Researcher: The target is the late embryogenesis abundant protein LEA-2 subgroup domain-containing protein from Malus baccata: MDVQFGVKNTNFGHFKYGDGIVEFDYRGTKIGQTNVYEAHARALSTKKVDTSLYLSSNELKGNSQLASDISSGIILVTSTSRLEGKIHLIKVIEKRSAQLNCTMEIVLATQSVQNIVCK

The starting nanobody, numbered sequentially, is: EVQLVESGGGLVQPGGSLRLSCAASGRTSSIYKMAWFRQAPGQEREFVAGIRWSDGSTLYADSVRGRFTNSRDNSKNTLYLQMNSLRAEDTAVYYCAAAYEGGIVVTLGDDDSAYWGQGTLVTVSS

Folding the sequences together gives this model.
């Protein structure tokens, strides 16, 4: 399924970040990951990053909670990441990290994401 | 959400002065910071001056420091840019921007980082 992340940069300078990964967890179990390639989010802008979530069920075989969630049609997934980068403002370069920590509901019937809550 | 309207642009001779205004309306009570950016033809939009709304702290691009003054009027929700000693290279469309938060956030979804005005043209020519 396709997922779009936003690197929301509210600084007055550009945020340039290196390669990273986003991990997806189901109830504490890693079920997938995807790459985030180096890029930049311009000052006061959001850099949209398109990627695909590929769920692996092999690590969840025999999980009775997964069977219940599949029956209900909704799976709760947490996505986490840490992007390392630098803010380029005027002649000053400052190291910064950015963290993703969002919980989302995957609706199996439509293969869509809903009720995203990020911290 | 906030709407921003710039005004005060125009034609001025080198060495002259202009005062730009950016009036904010709509959801204004939670504005965290505001800024002026500018874009000359064929160039990328560049930072000019910024202000943190709570305490009035200002930051200037090196190319304008000492010539431009950023200020605010909280009672009118208005940001000002006093531009003095104008030069031909200051010719650009000047944009006002506002953000409700600071820092860098990685999210799922389609959140805007900032809200922008439509711009006001400043031309410095003899």
């Amino acid at each position: 399924m396709d997922v779009q992340f936003g690197v929301k940069n509210t600084n007055f300078g550009h945020f340039k970040y290196g390669d990273g990964i986003v991990e997806f967890d189901y109830r504490g179990t890693k079920i997938g990951q995807t790459n985030v390639y180096e890029a930049h989010a311009r000052a006061l802008s959001t850099k949209k990053v398109d990627t695909s979530l590929y769920l692996s069920s092999n690590e969840l075989k025999g999980n009775s909670q997964l069977a219940s969630d599949i029956s209900s049609g909704i799976i709760l997934v947490t996505s986490t990441s840490r992007l390392e980068g630098k803010i380029h403002l005027i002649k000053v370069i400052e190291k910064r990290s950015a963290q993703l920590n969002c919980t989302m509901e995957i609706v199996l019937a439509t293969q869509s994401v809903q009720n995203i809550v990020c911290k | 959400e906030v709407q921003l309207v710039e005004s005060g642009g125009g034609l001025v001779q080198p060495g002259g002065s202009l005062r730009l205004s950016c009036a904010a309306s709509g959801r204004t009570s939670s504005i965290y910071k505001m800024a002026w950016f500018r874009q000359a033809p064929g160039q990328e939009r560049e930072f000019v001056a910024g202000i943190r709304w709570s305490d009035g702290s200002t930051l200037y691009a090196d190319s304008v420091r000492g010539r431009f003054t950023n200020s605010r009027d909280n009672s009118k929700n208005t940001l000002y840019l006093q531009m003095n000693s104008l030069r031909a290279e200051d010719t650009a469309v000047y944009y006002c921007a506002a953000a409700y938060e600071g820092g860098i956030v990685v999210t799922l979804g389609d959140d805007d980082s900032a809200y922008w005005g439509q711009g006001t043209l400043v031309t410095v020519s003899s």

All structures and changes in binding here are predictions, not measurements.

True or false: with K33P, the binder no longer binds as well as the starting design.

Modeller: False; it is predicted to bind about as well. In CDR1, proline keeps Lys33's packing against target Phe12 but gives up its contacts with target Thr10. Binder Trp53 now meets target Thr10 and Asn11, which may compensate. Lys33 stays.

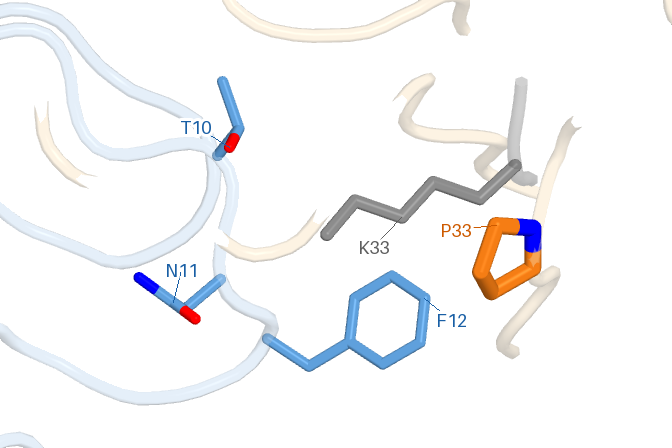
K33P beside target Thr10, Asn11 and Phe12, with the old side chain gray, the new one orange and target residues blue. These views use one predicted model apiece and draw its polar contacts as dashes; the text counts only contacts that most of the models share.

Researcher: Can L108I with D111S be regarded as beneficial?

Modeller: Yes, the pair is predicted to help, and it becomes the current lead. In CDR3, Ile108 covers the same hydrophobic target residues as leucine: Phe5, Cys102, Met104 and Ile116. Ser111 adds a hydrogen bond to target Lys8, and binder Gly109 gains backbone pairing with target Gln4. Neither substitution can be credited alone.

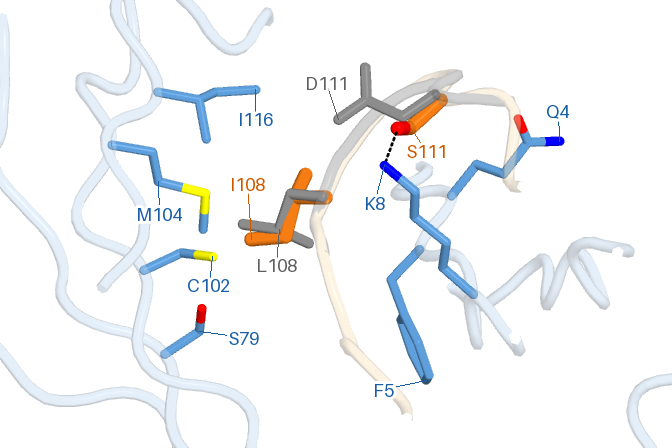
L108I and D111S with target Gln4, Phe5, Lys8 and Ile116.

Researcher: True or false: adding K33P and W53V to the current lead would favor binding.

Modeller: True in the prediction, and both carry forward. Pro33 again rests on target Phe12, while binder Val106 gains contact with target Leu83. Position 53, in CDR2, makes no stable contact before or after, so the contacts offer no clear explanation.

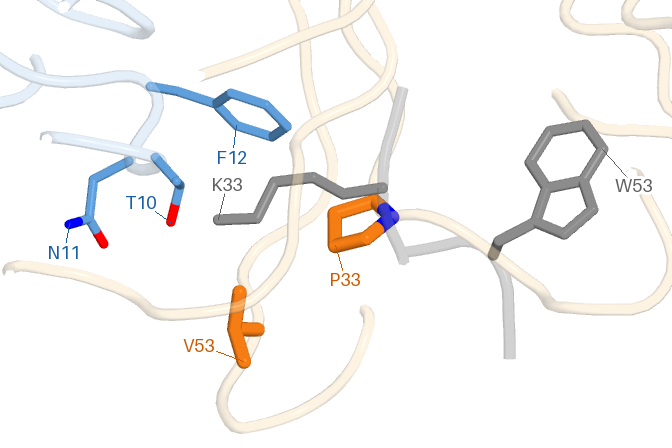
K33P and W53V with target Thr10, Asn11 and Phe12.

Researcher: Does the A99Y, Y100K version improve on the current lead?

Modeller: No, predicted binding declines sharply, and the binder cannot be placed reliably. Its Ala99 lies close to target Thr10, Phe12 and Leu44, where a ring may not fit. The loss of Tyr100, which lies against target Lys8, is not tested separately here.

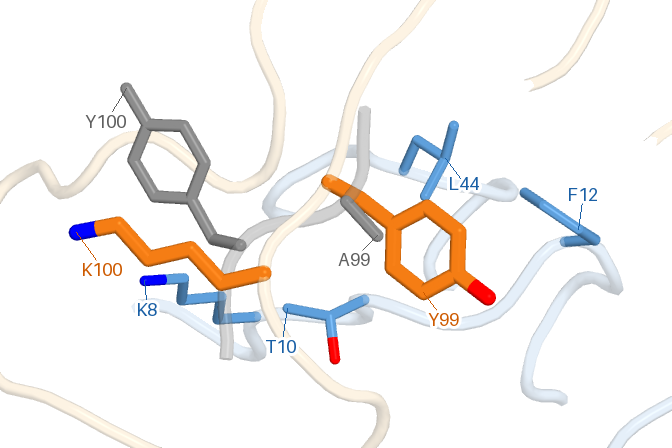
A99Y and Y100K with target Lys8, Thr10, Phe12 and Leu44.

Researcher: True or false: with E101D and G102P, the binder no longer matches the current lead.

Modeller: True, it is predicted to bind far less well. Asp101 gains a backbone hydrogen bond to target Thr10, but binder Ser113 loses its bond to target Asn9. Such small changes hardly explain the drop; proline may restrict a turn that needs glycine's flexibility.

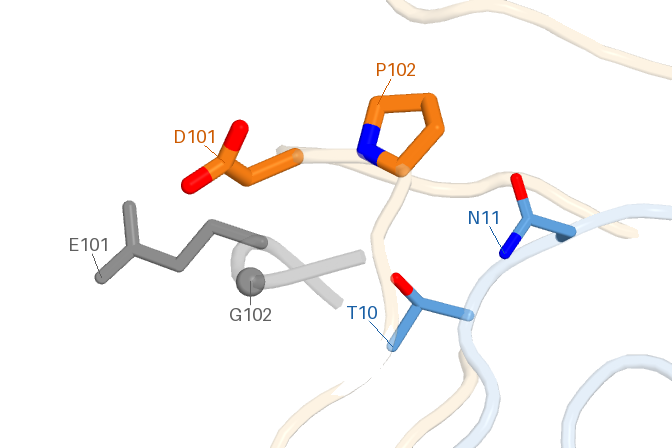
E101D and G102P with target Thr10 and Asn11.

Researcher: Can T107Y with G109S be considered beneficial?

Modeller: No, it is computed to be highly detrimental, leaving no trustworthy complex. Binder Thr107 and Gly109 pair with the backbone of target Gly6 and Gln4, like a neighboring strand in a sheet. Added bulk at either position might upset that alignment.

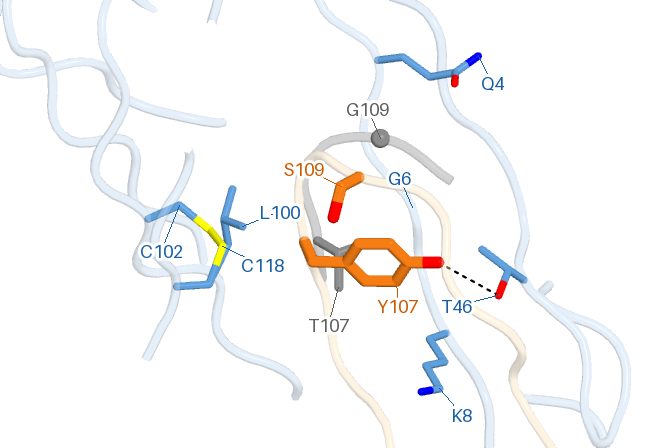
T107Y and G109S with target Gln4, Gly6 and Cys118.

Researcher: True or false: I51G with G103W would favor binding.

Modeller: False; it is expected to disfavor binding. Position 51 remains marginal to target Phe12, and Trp103 keeps glycine's bonds to target Thr10. Farther along, binder Val106 and Thr107 lose hydrogen bonds to target Gln99 and Gly6, suggesting that the loop shifts.

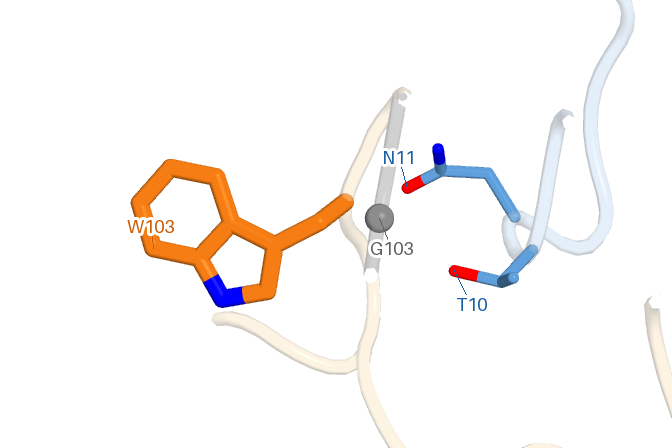
G103W with target Thr10 and Asn11.

Researcher: Has binding improved in the G103K, V105L version?

Modeller: No, modelled binding falls steeply. Lys103 adds a backbone bond to target Asn11, and Leu105 adds packing against target Lys8. Yet the same Val106 and Thr107 bonds disappear, and Val106 leaves target Leu83. The new contacts apparently cannot make up for a poorly seated loop.

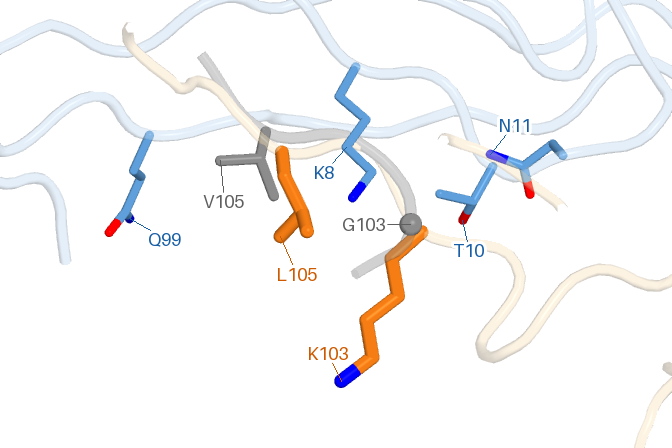
G103K and V105L with target Lys8, Thr10, Asn11 and Gln99.

Researcher: True or false: with G103E alone, the binder falls short of the current lead.

Modeller: True, it is predicted to bind less well. Glu103 loses glycine's backbone bonds to target Thr10, and binder Val106 and Thr107 again lose bonds. With aromatic, positive and negative replacements all faring poorly, glycine's small size or backbone freedom probably matters.

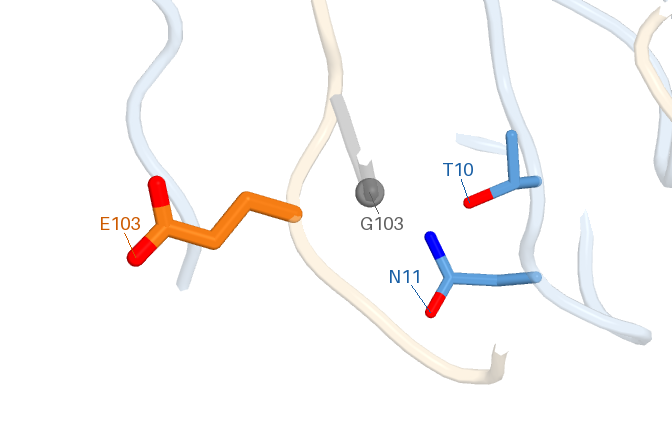
G103E with target Thr10 and Asn11.

Researcher: Is L59I with T107S beneficial for engaging the target?

Modeller: No, it is predicted to be inconsequential, and neither is kept. Ile59 settles against target Leu89, while Ser107 preserves the pairing with target Gly6 and touches target Cys118. Binder Val106 loses its hold on target Gln99, perhaps offsetting those gains.

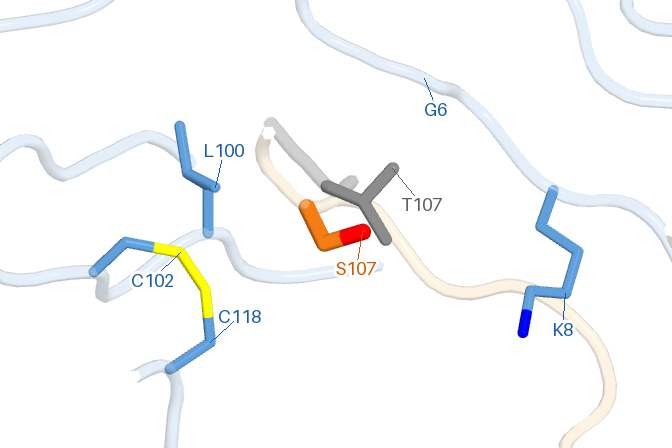
T107S with target Gly6, Lys8 and Cys118.

Researcher: True or false: I104W with V106H would favor binding.

Modeller: False; it is predicted to disfavor binding strongly, with no dependable placement. Binder Ile104 sits against target Phe15, Ile87 and Ala98, and Val106 against target Leu83 and Leu100. This largely nonpolar surface may lack room for tryptophan or be a poor match for polar histidine.

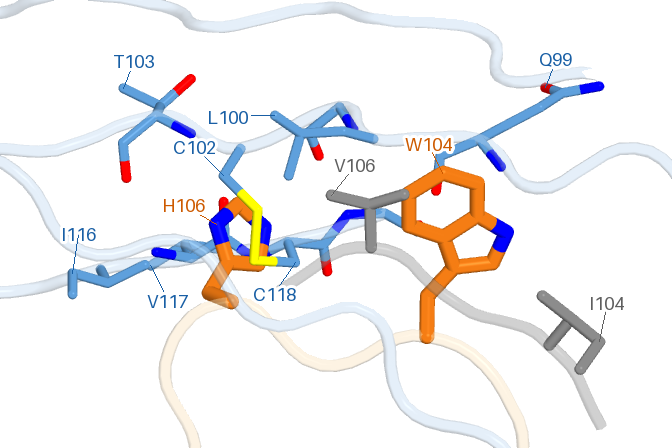
I104W and V106H laid onto the earlier design's pose, with target Gln99, Leu100 and Cys102.

Researcher: Does the P33R, V106L version bind better than the current lead?

Modeller: No, computed binding is far worse. Arg33 hydrogen-bonds to target Asn11 but brings positive charge near target Arg96. Leu106 keeps valine's packing yet loses its backbone bond to target Gln99. Repulsion, crowding or both could be responsible.

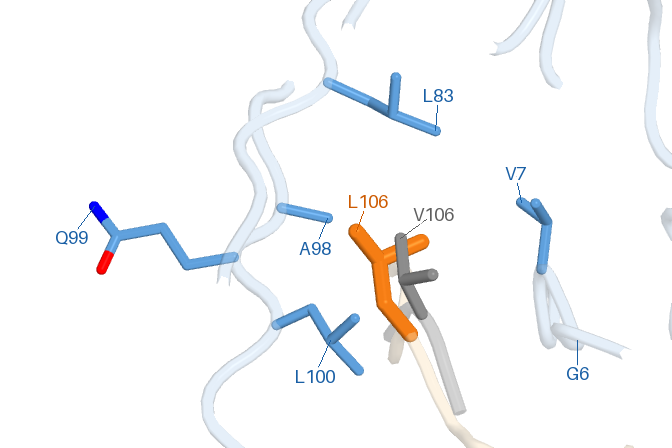
V106L with target Val7, Leu83, Gln99 and Leu100.

Researcher: True or false: with Y100L, the binder no longer binds as well.

Modeller: False; it is now predicted to bind better, making this the current lead. Binder Leu100 drops tyrosine's packing against target Lys8 but keeps the backbone bond to target Thr10. Binder Glu101 gains a backbone bond to that lysine, so removing the ring may give its amino group better access to the loop.

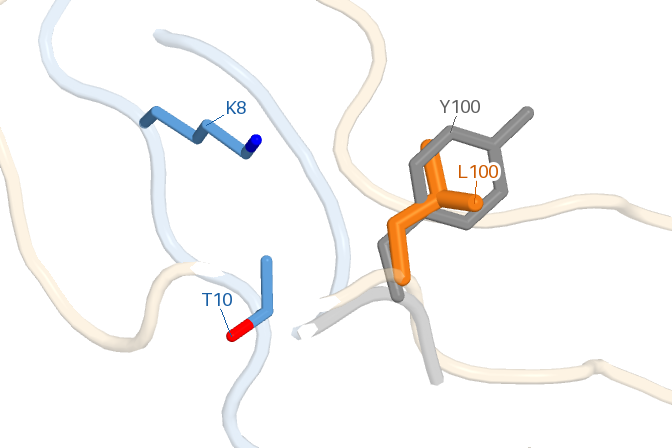
Y100L with target Lys8 and Thr10.

Researcher: Can I104T with I108L be regarded as beneficial?

Modeller: Yes, the prediction improves, and both are kept. Thr104 gives up contact with target Asn9 and Ile87, retains Phe15 and Ala98, and hydrogen-bonds to the backbone of target Ser97. Its methyl and hydroxyl groups plausibly suit a hydrophobic patch bordered by backbone. The restored Leu108 touches the same residues as isoleucine, though this round cannot separate their contributions.

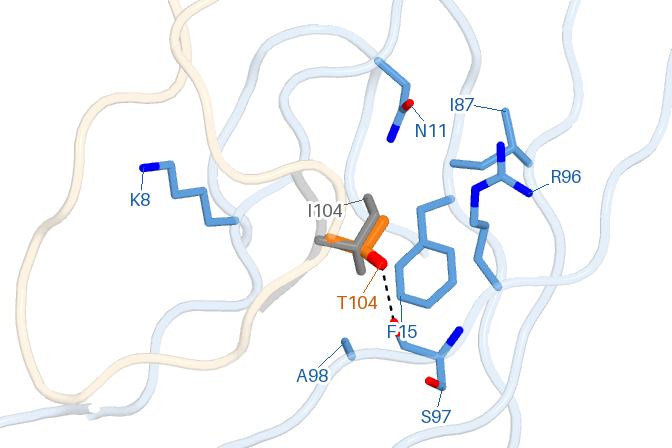
I104T with target Phe15, Ile87, Ser97 and Ala98.

Researcher: True or false: D112E would favor binding.

Modeller: False; predicted binding is essentially unaffected, so Asp112 stays. Either acid only grazes target Lys8 and Thr46, and the extra length finds no new partner.

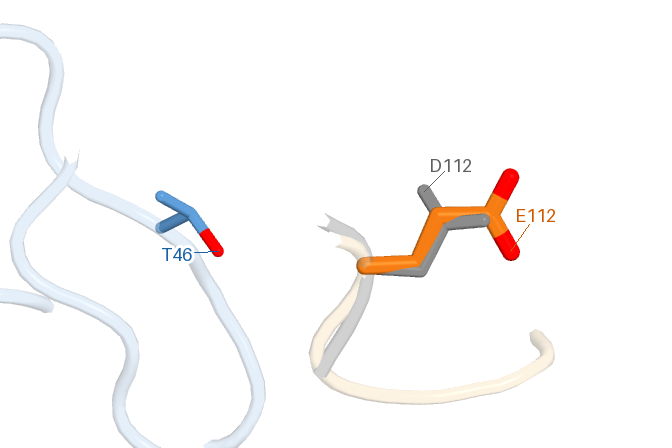
D112E with target Thr46.

Researcher: Has binding improved with I51V and A99F?

Modeller: No, it is predicted to decline greatly, and no reliable complex emerges. Binder Ile51 only brushes target Phe12. As with A99Y, a ring may crowd the space by target Phe12 and Leu44, although neither round isolates position 99.

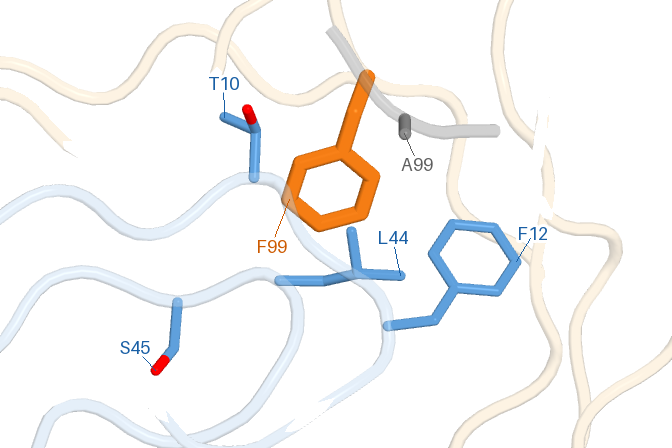
A99F with target Thr10, Phe12, Leu44 and Ser45.

Researcher: True or false: with G103H and S111E, the binder no longer equals the current lead.

Modeller: True, it is expected to bind far less well, and its placement is uncertain. Binder Gly103 and Ser111 make backbone bonds to target Thr10 and Thr46. The result fits the earlier replacements of Gly103, but Glu111 could also contribute.

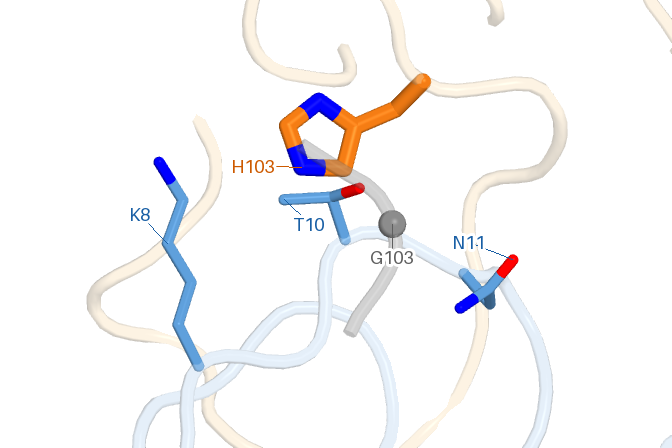
G103H laid onto the earlier design's pose, with target Lys8, Thr10 and Asn11.

Researcher: Which design is best overall?

Modeller: The one carrying K33P, W53V, Y100L, I104T and D111S, predicted to bind far better than the start: EVQLVESGGGLVQPGGSLRLSCAASGRTSSIYPMAWFRQAPGQEREFVAGIRVSDGSTLYADSVRGRFTNSRDNSKNTLYLQMNSLRAEDTAVYYCAAALEGGTVVTLGDSDSAYWGQGTLVTVSS

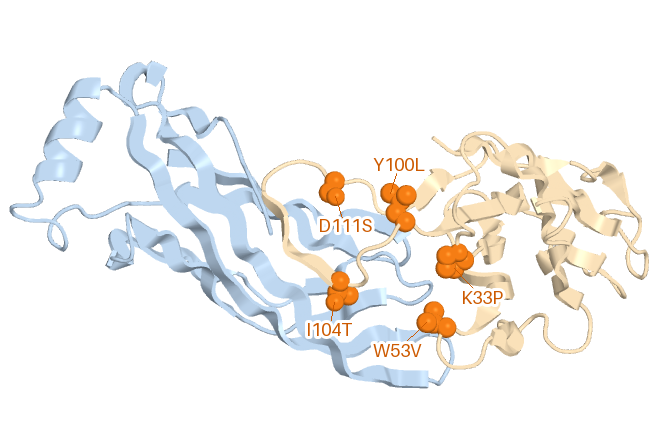
The final complex, with the target pale blue, the binder pale orange and side chains that differ from the start as orange spheres.

Researcher: What does this target want from a binder?

Modeller: The predictions favor a CDR3 that lies alongside a target strand, with binder positions 103, 105, 107 and 109 pairing with the backbone of target Thr10, Lys8, Gly6 and Gln4. Between them, modest side chains cover the hydrophobic surface: threonine at 104, valine at 106, and leucine or isoleucine at 108. Leucine is preferred over tyrosine at binder position 100, and Ser111 and Ser113 bond to target Thr46.

Outside that loop, binder Pro33, Phe37, Phe47 and Trp116 supply nonpolar contacts around target Phe12 and Leu44. The binder's acidic Glu44, Asp62 and Asp110 meet target Arg42, Lys91 and Lys48.

The predictions disfavor replacing Gly103. Judging only from paired substitutions, they also argue against rings at binder positions 99, 104 and 107, proline at 102, larger residues at 106 and arginine at 33. Preserving the loop's backbone fit appears to matter more than adding contacts.